Researcher: A histidine from the triad that gives the family its name lies in the site on our target, a bacterial HIT domain-containing protein. The binder is an 84-residue minibinder.

The target sequence: MIDFNQIPKERIIFNNELFFIIKDKFPVSPGHLLIISKGIKKDFFELSLEEKEKLPKMIDKAKQLIKQEYNPDGYNIGMNCGDSAGQTVFHFHCHIIPRYKGDMDNPRGGVRGVIPSKRKY

The starting binder: MIYDVPYTEEDLDALRGVAAFFMGKRPDEVSNEEVLEAIREKISNPEKLRALEEKAEELEREGKSFARYLVTFFIMKALELGLR

Folding the sequences together gives this model.
């Protein structure tokens, strides 16, 4: 387990026994949040069964927290697992990225855009 | 004190990802010796050295692990930097 008590409380938007939520310091969109494991795990596949089972409720909680301050029209939810998928920080974090009508010209494809030439089909 | 930290194997495994990030390498390319060297280099920064020494003394008085403090500190720092 990380030493959760050393993290400045003003950084923590929500926490429970397994996870905590912070604002992304370099948000992709207004209200971009990170769900971070308290357990020292490199990615989603290293999460325990309990952590995997509890993550969906944390995603719901993140959405509730975003809606307190923002009014998004949609969400992208994702994790980078491994350096080949663009992971640069090898500690589990799940991105919750609010989306707004008009935030890009053509958002069709969504997460397919991780390979830009394959986004459109 | 801060250069002679008794890292556990779990601490080194956690720091391997952070060390790999700072070195621009994959975690499986980083030896335990390289993890220690990378972390020692980062904590030797003169601007931060005094604050780290004060924190180590504070944690010692509280009976808490400075190694685990460093693990947490560098994970959070890497999350902050790696999101750029």

How do they meet?

Modeller: Mostly through the binder's fourth helix, whose Ile75 rests against that histidine, target His91. The first helix and the loop after it add further contacts. All structures and outcomes here are computed, and none has been measured in an experiment.

Researcher: With the start as the baseline, what do the binder swaps Arg26Gln, Ala78Leu and Arg84Met do?

Modeller: They are predicted to be harmless, with no real gain, so the baseline stays. In the loop, binder Gln26 replaces a salt bridge to target Asp83 with a hydrogen bond. Binder Leu78 still meets target Val89, while the terminal methionine gives up target Phe26. Elsewhere, a salt bridge to target Lys42 appears and one to target Lys25 goes.

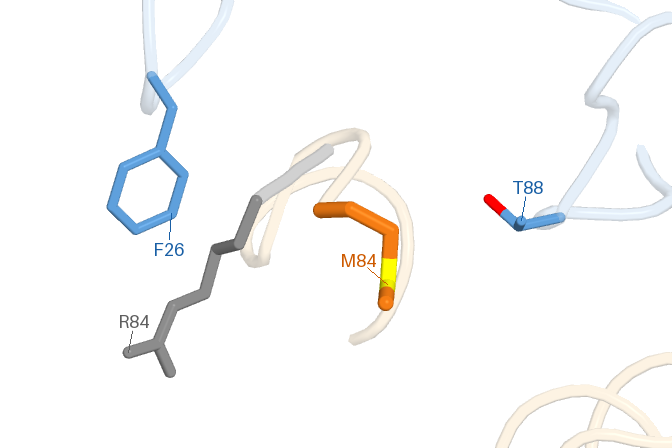
Arg84Met near target Phe26 and Thr88, with the old side chain gray, the new one orange and target residues blue. Throughout, dashed lines are the polar contacts of just the one model drawn; the text goes by what most predictions agree on, which may be fewer bonds.

Researcher: What about Glu10Asp, Thr72Trp and Leu79Met?

Modeller: That variant comes out far behind in the prediction, with no reliable placement on the target. In the baseline, binder Thr72 hydrogen-bonds to the backbone of target Asp3, and binder Leu79 lies against target Ile36, Val89 and His93. Tryptophan may be too bulky so near the target backbone, though its effect isn't isolated.

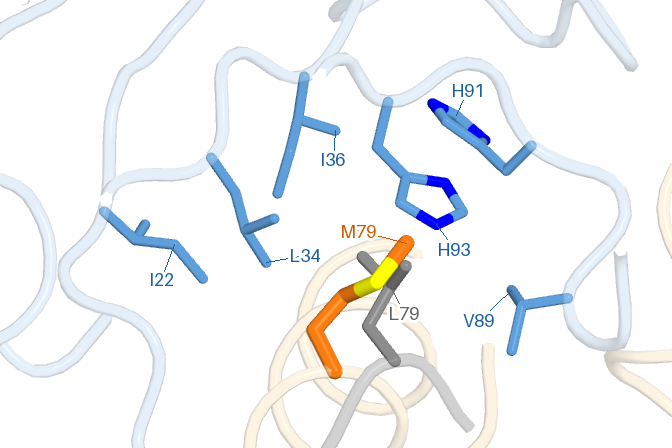
Leu79Met among target residues including Ile36, Val89 and His93.

Researcher: And Thr72Ser with Leu81Glu and Leu83Pro?

Modeller: This comes out ahead in the prediction, and all three swaps enter the baseline. Binder Ser72 keeps the hydrogen bond to target Asp3 with less bulk. Near the binder's end, Glu81 and Pro83 only graze the target. Binder Asp13 gains a salt bridge to target Lys42, and binder Phe21 reaches target Val89, although hydrogen bonds from binder Arg68 and Tyr69 go. The benefit may lie in how the whole binder settles.

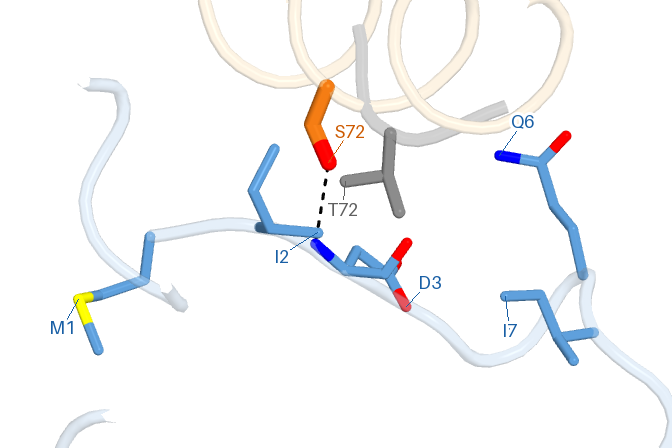
Thr72Ser beside target Met1, Ile2, Asp3, Gln6 and Ile7.

Researcher: How do Phe21Gln, Phe73Gln and Glu80Arg fare?

Modeller: They are predicted to be very harmful, leaving no trustworthy complex. The baseline's Phe21, in the first helix, covers target Thr88 and Val89, its Phe73 meets target Gln6, and its Glu80 pairs with target Arg11. Losing the rings could cost packing, and reversing the charge could bring repulsion.

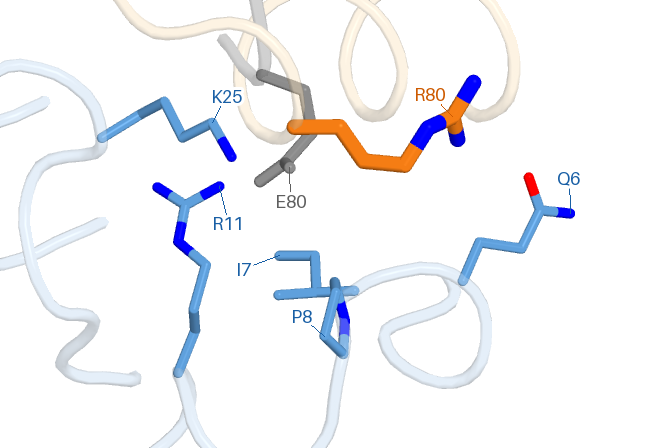
Glu80Arg with nearby target residues, including Arg11 and Lys25.

Researcher: Suppose the swaps are Arg26Tyr and Lys77Asn.

Modeller: The prediction puts that variant far behind and cannot position it with confidence. Binder Lys77 only skims target Gln6, whereas binder Arg26 forms a salt bridge with target Asp83. Glutamine is tolerated there in the earlier variant, so charge loss alone seems insufficient; tyrosine's rigid ring may fit poorly.

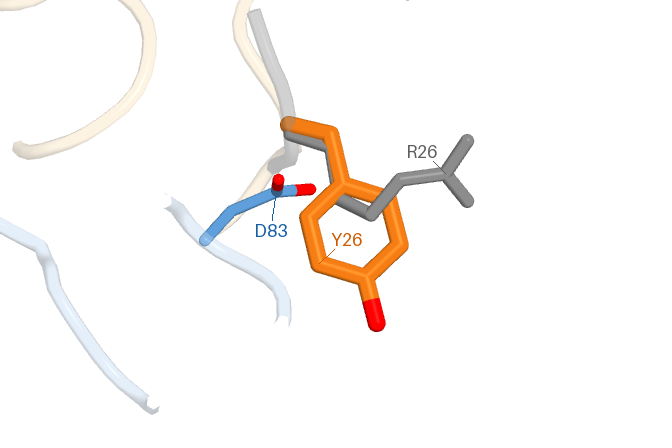
Arg26Tyr near target Asp83, with the variant laid onto the baseline's pose.

Researcher: What happens with Phe21Arg and Glu81Met?

Modeller: The pair comes out behind in the prediction. Binder Arg21 retains target Thr88 but loses Val89, and binder Ile75 leaves target Ile2. Methionine, like the glutamate before it, hardly reaches target Phe26. A flexible, charged side chain is plausibly a poorer cover for valine than a phenyl ring.

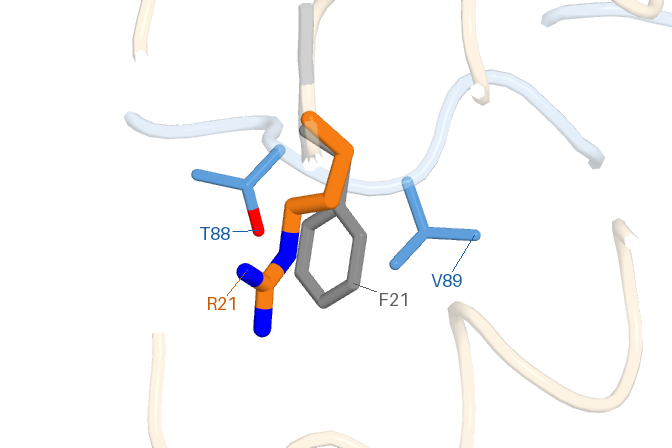
Phe21Arg beside target Thr88 and Val89.

Researcher: And Tyr69Arg with Val71Tyr, in the fourth helix?

Modeller: Those are predicted to be very harmful, and no dependable arrangement emerges. In the baseline, binder Tyr69 just brushes target Asp3, as binder Val71 does target Ile40. Such light contacts don't explain so large a loss.

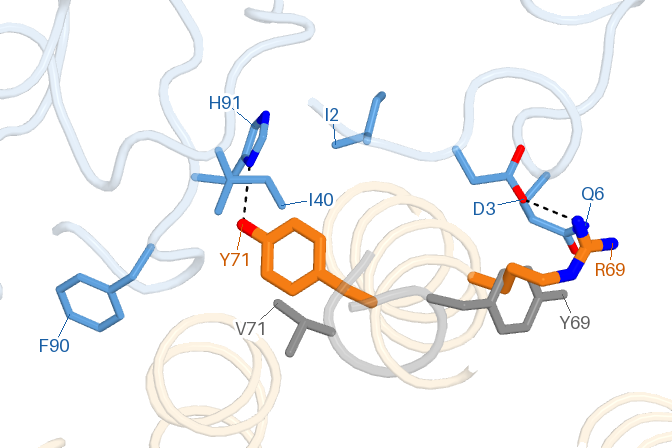
Val71Tyr and Tyr69Arg with target residues including Asp3, Ile40 and His91.

Researcher: Further along that helix, what about Phe73Asn, Met76Val and Leu79Thr?

Modeller: This variant falls far behind in the prediction, its placement uncertain. Baseline Met76 reaches target Ile2, Phe4, Ile7 and Phe20, and baseline Leu79 also occupies a largely nonpolar patch. Shortening both, adding a hydroxyl and removing the ring beside target Gln6 may sacrifice too much hydrophobic packing at once.

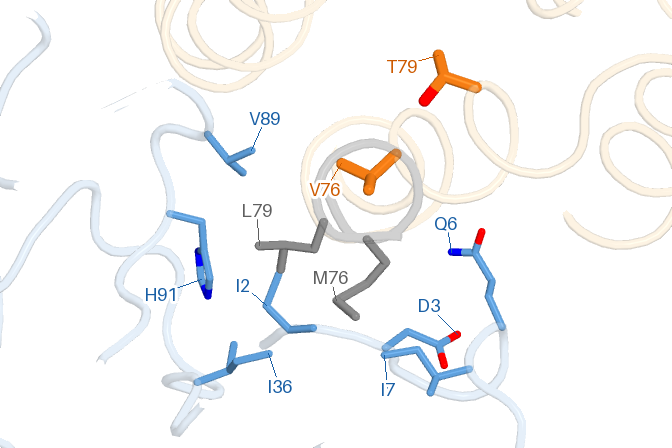
Met76Val and Leu79Thr laid onto the baseline's pose, near target residues including Ile7, Ile36 and Val89.

Researcher: How about Phe21Asn, Met76Ile and Gly82Leu?

Modeller: Together they are predicted to be very harmful. Binder Asn21 scarcely meets target Thr88 and loses Val89. Binder Ile76 adds target Gln6 but no longer reaches Phe4 or Phe20, and the salt bridge to target Lys42 disappears. Binder Leu82, in the closing loop, picks up target Val89, apparently without making up the difference.

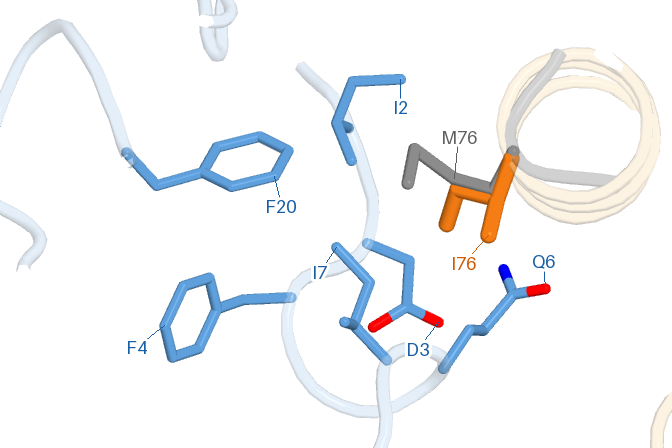
Met76Ile among target residues including Ile2, Phe4, Ile7 and Phe20.

Researcher: What do Lys77Glu, Glu80Arg and Glu81Asp give?

Modeller: A variant far behind in the prediction, with no credible bound structure. Binder Lys77 and Glu81 have little target contact to lose, but binder Glu80 pairs with target Arg11. An arginine facing that positive charge is the likeliest cause, though again it has companions.

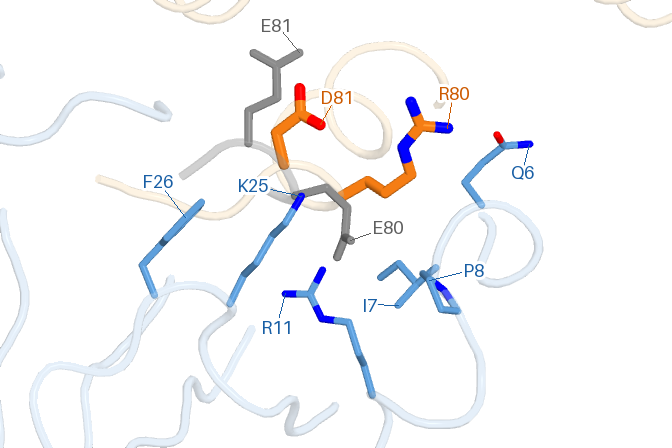
Glu80Arg and Glu81Asp near target residues including Arg11, Lys25 and Phe26.

Researcher: And Phe21Ile with Arg68Leu?

Modeller: These are predicted to be very harmful too, and the binder's position is unresolved. Isoleucine is nonpolar, but its branched shape may not replace a flat ring over target Thr88 and Val89. Binder Arg68 only grazes target Ile40, though losing it could also matter.

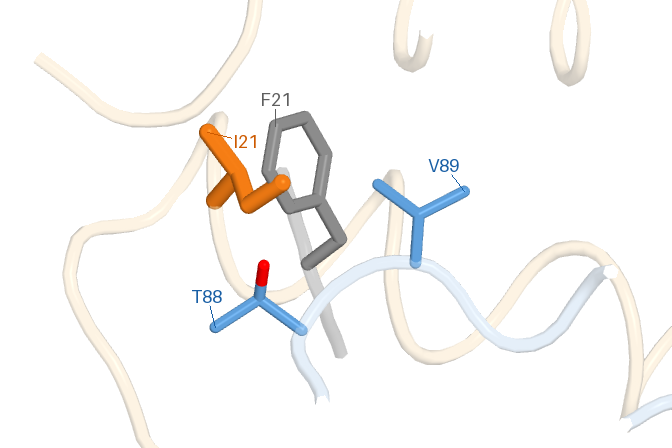
Phe21Ile beside target Thr88 and Val89.

Researcher: What about Ala14His, Lys48Val and Leu79Ile?

Modeller: They are predicted to be helpful, and this variant becomes the baseline. In the first helix, binder His14 reaches target Ile40 and Lys42, where alanine has no consistent contact. Binder Ile79 keeps target Ile36 and trades Val89 and His93 for His91, while binder Pro83 takes up the vacated contacts. Binder Val48, in the third helix, stays off the interface. Broader coverage may explain the gain.

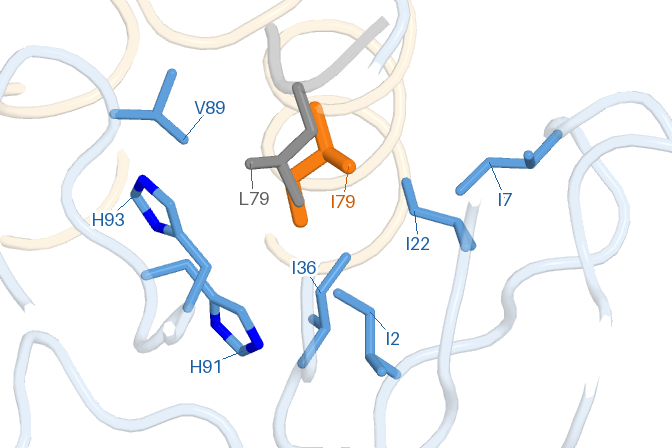
Leu79Ile among target residues including Ile36, Val89, His91 and His93.

Researcher: From there, how do Ile79Leu and Glu80Leu do?

Modeller: They come out behind in the prediction. Binder Leu79 regains target Val89, and binder Leu80 lies against target Pro8 and Arg11, but the salt bridge and hydrogen bond to target Lys25 vanish. So does binder Phe73's backbone hydrogen bond to target Gln6. Nonpolar contact seems a poor exchange beside these basic residues.

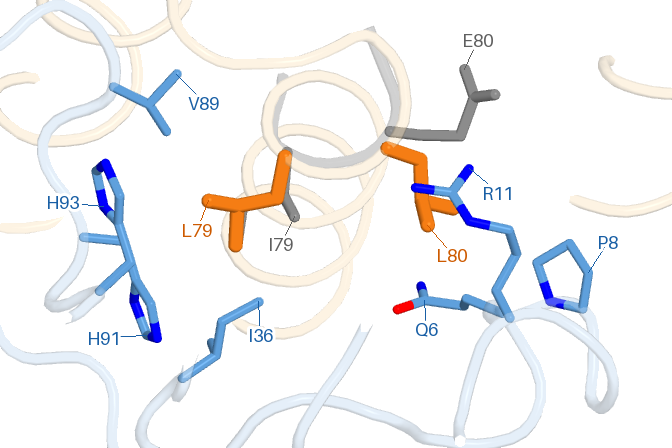
Ile79Leu and Glu80Leu with target residues including Pro8, Arg11, Ile36 and Val89.

Researcher: And Phe21His with Ser72Phe?

Modeller: The prediction leaves that pair far behind. Binder His21 preserves the contacts with target Thr88 and Val89. Binder Phe72 touches more of the target, including Phe4, Phe20 and His91, but cannot make serine's hydrogen bond to the backbone of target Asp3. Binder Met76 also loses target Ile2 and Phe4, so the new ring may disturb the helix's seating.

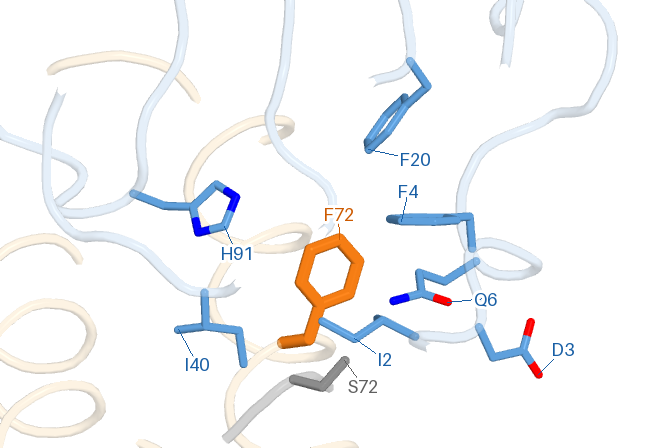
Ser72Phe among target residues including Asp3, Phe4, Phe20 and His91.

Researcher: What happens with Phe74Met and Met76Gly?

Modeller: This variant comes out ahead in the prediction, so both swaps join the baseline. Binder position 74 has no lasting target contact either way, and glycine surrenders methionine's hydrophobic packing. However, binder Tyr69 gains a hydrogen bond to target Asp3, and binder Ser72 adds hydrogen bonds to the backbone of target Met1 and Asp3. Removing a side chain may let the helix sit closer to the target's N-terminus.

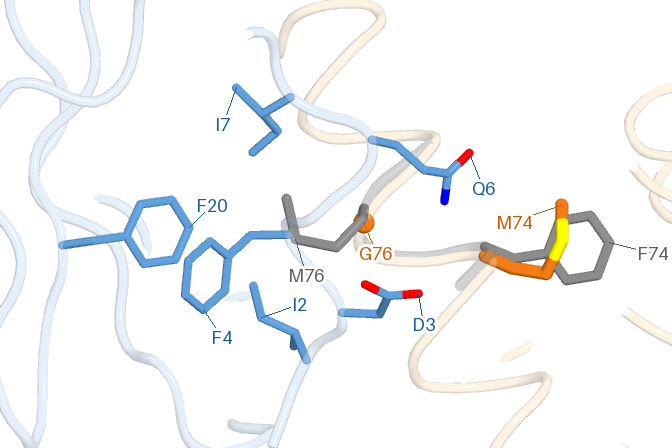
Met76Gly and Phe74Met near target residues including Ile2, Asp3, Gln6 and Ile7.

Researcher: How do Asp11Gln, Phe21Tyr and Glu80Thr fare?

Modeller: They are predicted to be very harmful. Binder Gln11 stays off the interface, and binder Tyr21 still covers target Thr88 and Val89. Binder Thr80 keeps a backbone hydrogen bond to target Lys25 but loses the salt bridge, along with the bond to target Arg11. The newly gained hydrogen bonds to target Asp3 also go. A short, neutral side chain may anchor this helix less well.

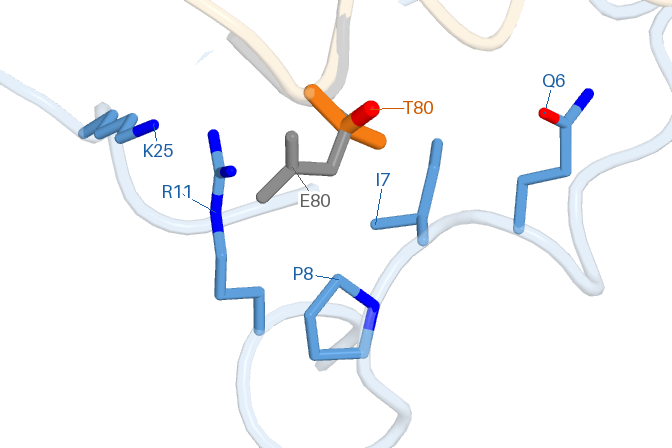
Glu80Thr beside target Gln6, Ile7, Pro8, Arg11 and Lys25.

Researcher: Which design is best overall?

Modeller: The one carrying Ala14His, Lys48Val, Thr72Ser, Phe74Met, Met76Gly, Leu79Ile, Leu81Glu and Leu83Pro. It comes out far ahead of the start in the prediction, with a confidently modelled interface.

Its sequence: MIYDVPYTEEDLDHLRGVAAFFMGKRPDEVSNEEVLEAIREKISNPEVLRALEEKAEELEREGKSFARYLVSFMIGKAIEEGPR

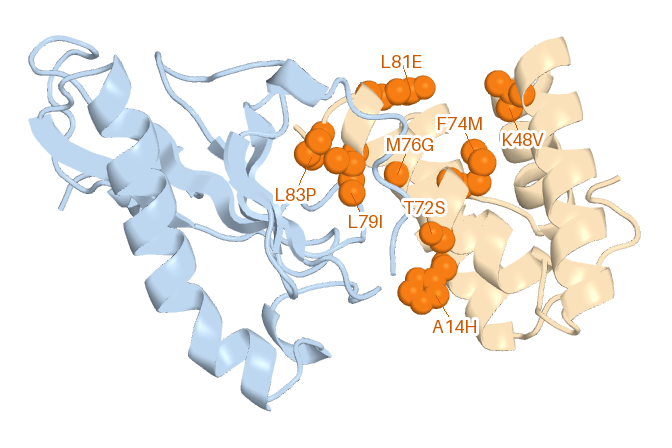
The whole final complex, with the target pale blue, the binder pale orange and side chains that differ from the start as orange spheres.

Researcher: So what does this target want from a binder?

Modeller: The swaps come in groups, so preferences at single positions are inferences. The predictions favor a fourth helix with small residues facing the target's N-terminus: binder Ser72 to hydrogen-bond with the target backbone, and Gly76 to leave room. They favor nonpolar binder residues further into the site, with Ile75 and Ile79 against target His91 and Pro83 against target Leu34, Val89 and His93. Beside target Arg11 and Lys25, they favor the binder's acidic Glu80.

Outside that helix, they favor binder Phe21 over target Thr88 and Val89, binder His14 and Asp13 by target Lys42, and arginine or glutamine at binder position 26 to engage target Asp83. On the binder, they argue against large aromatics at 72, against replacing Glu80 with a positive or neutral residue, and against replacing Phe21, even with another ring.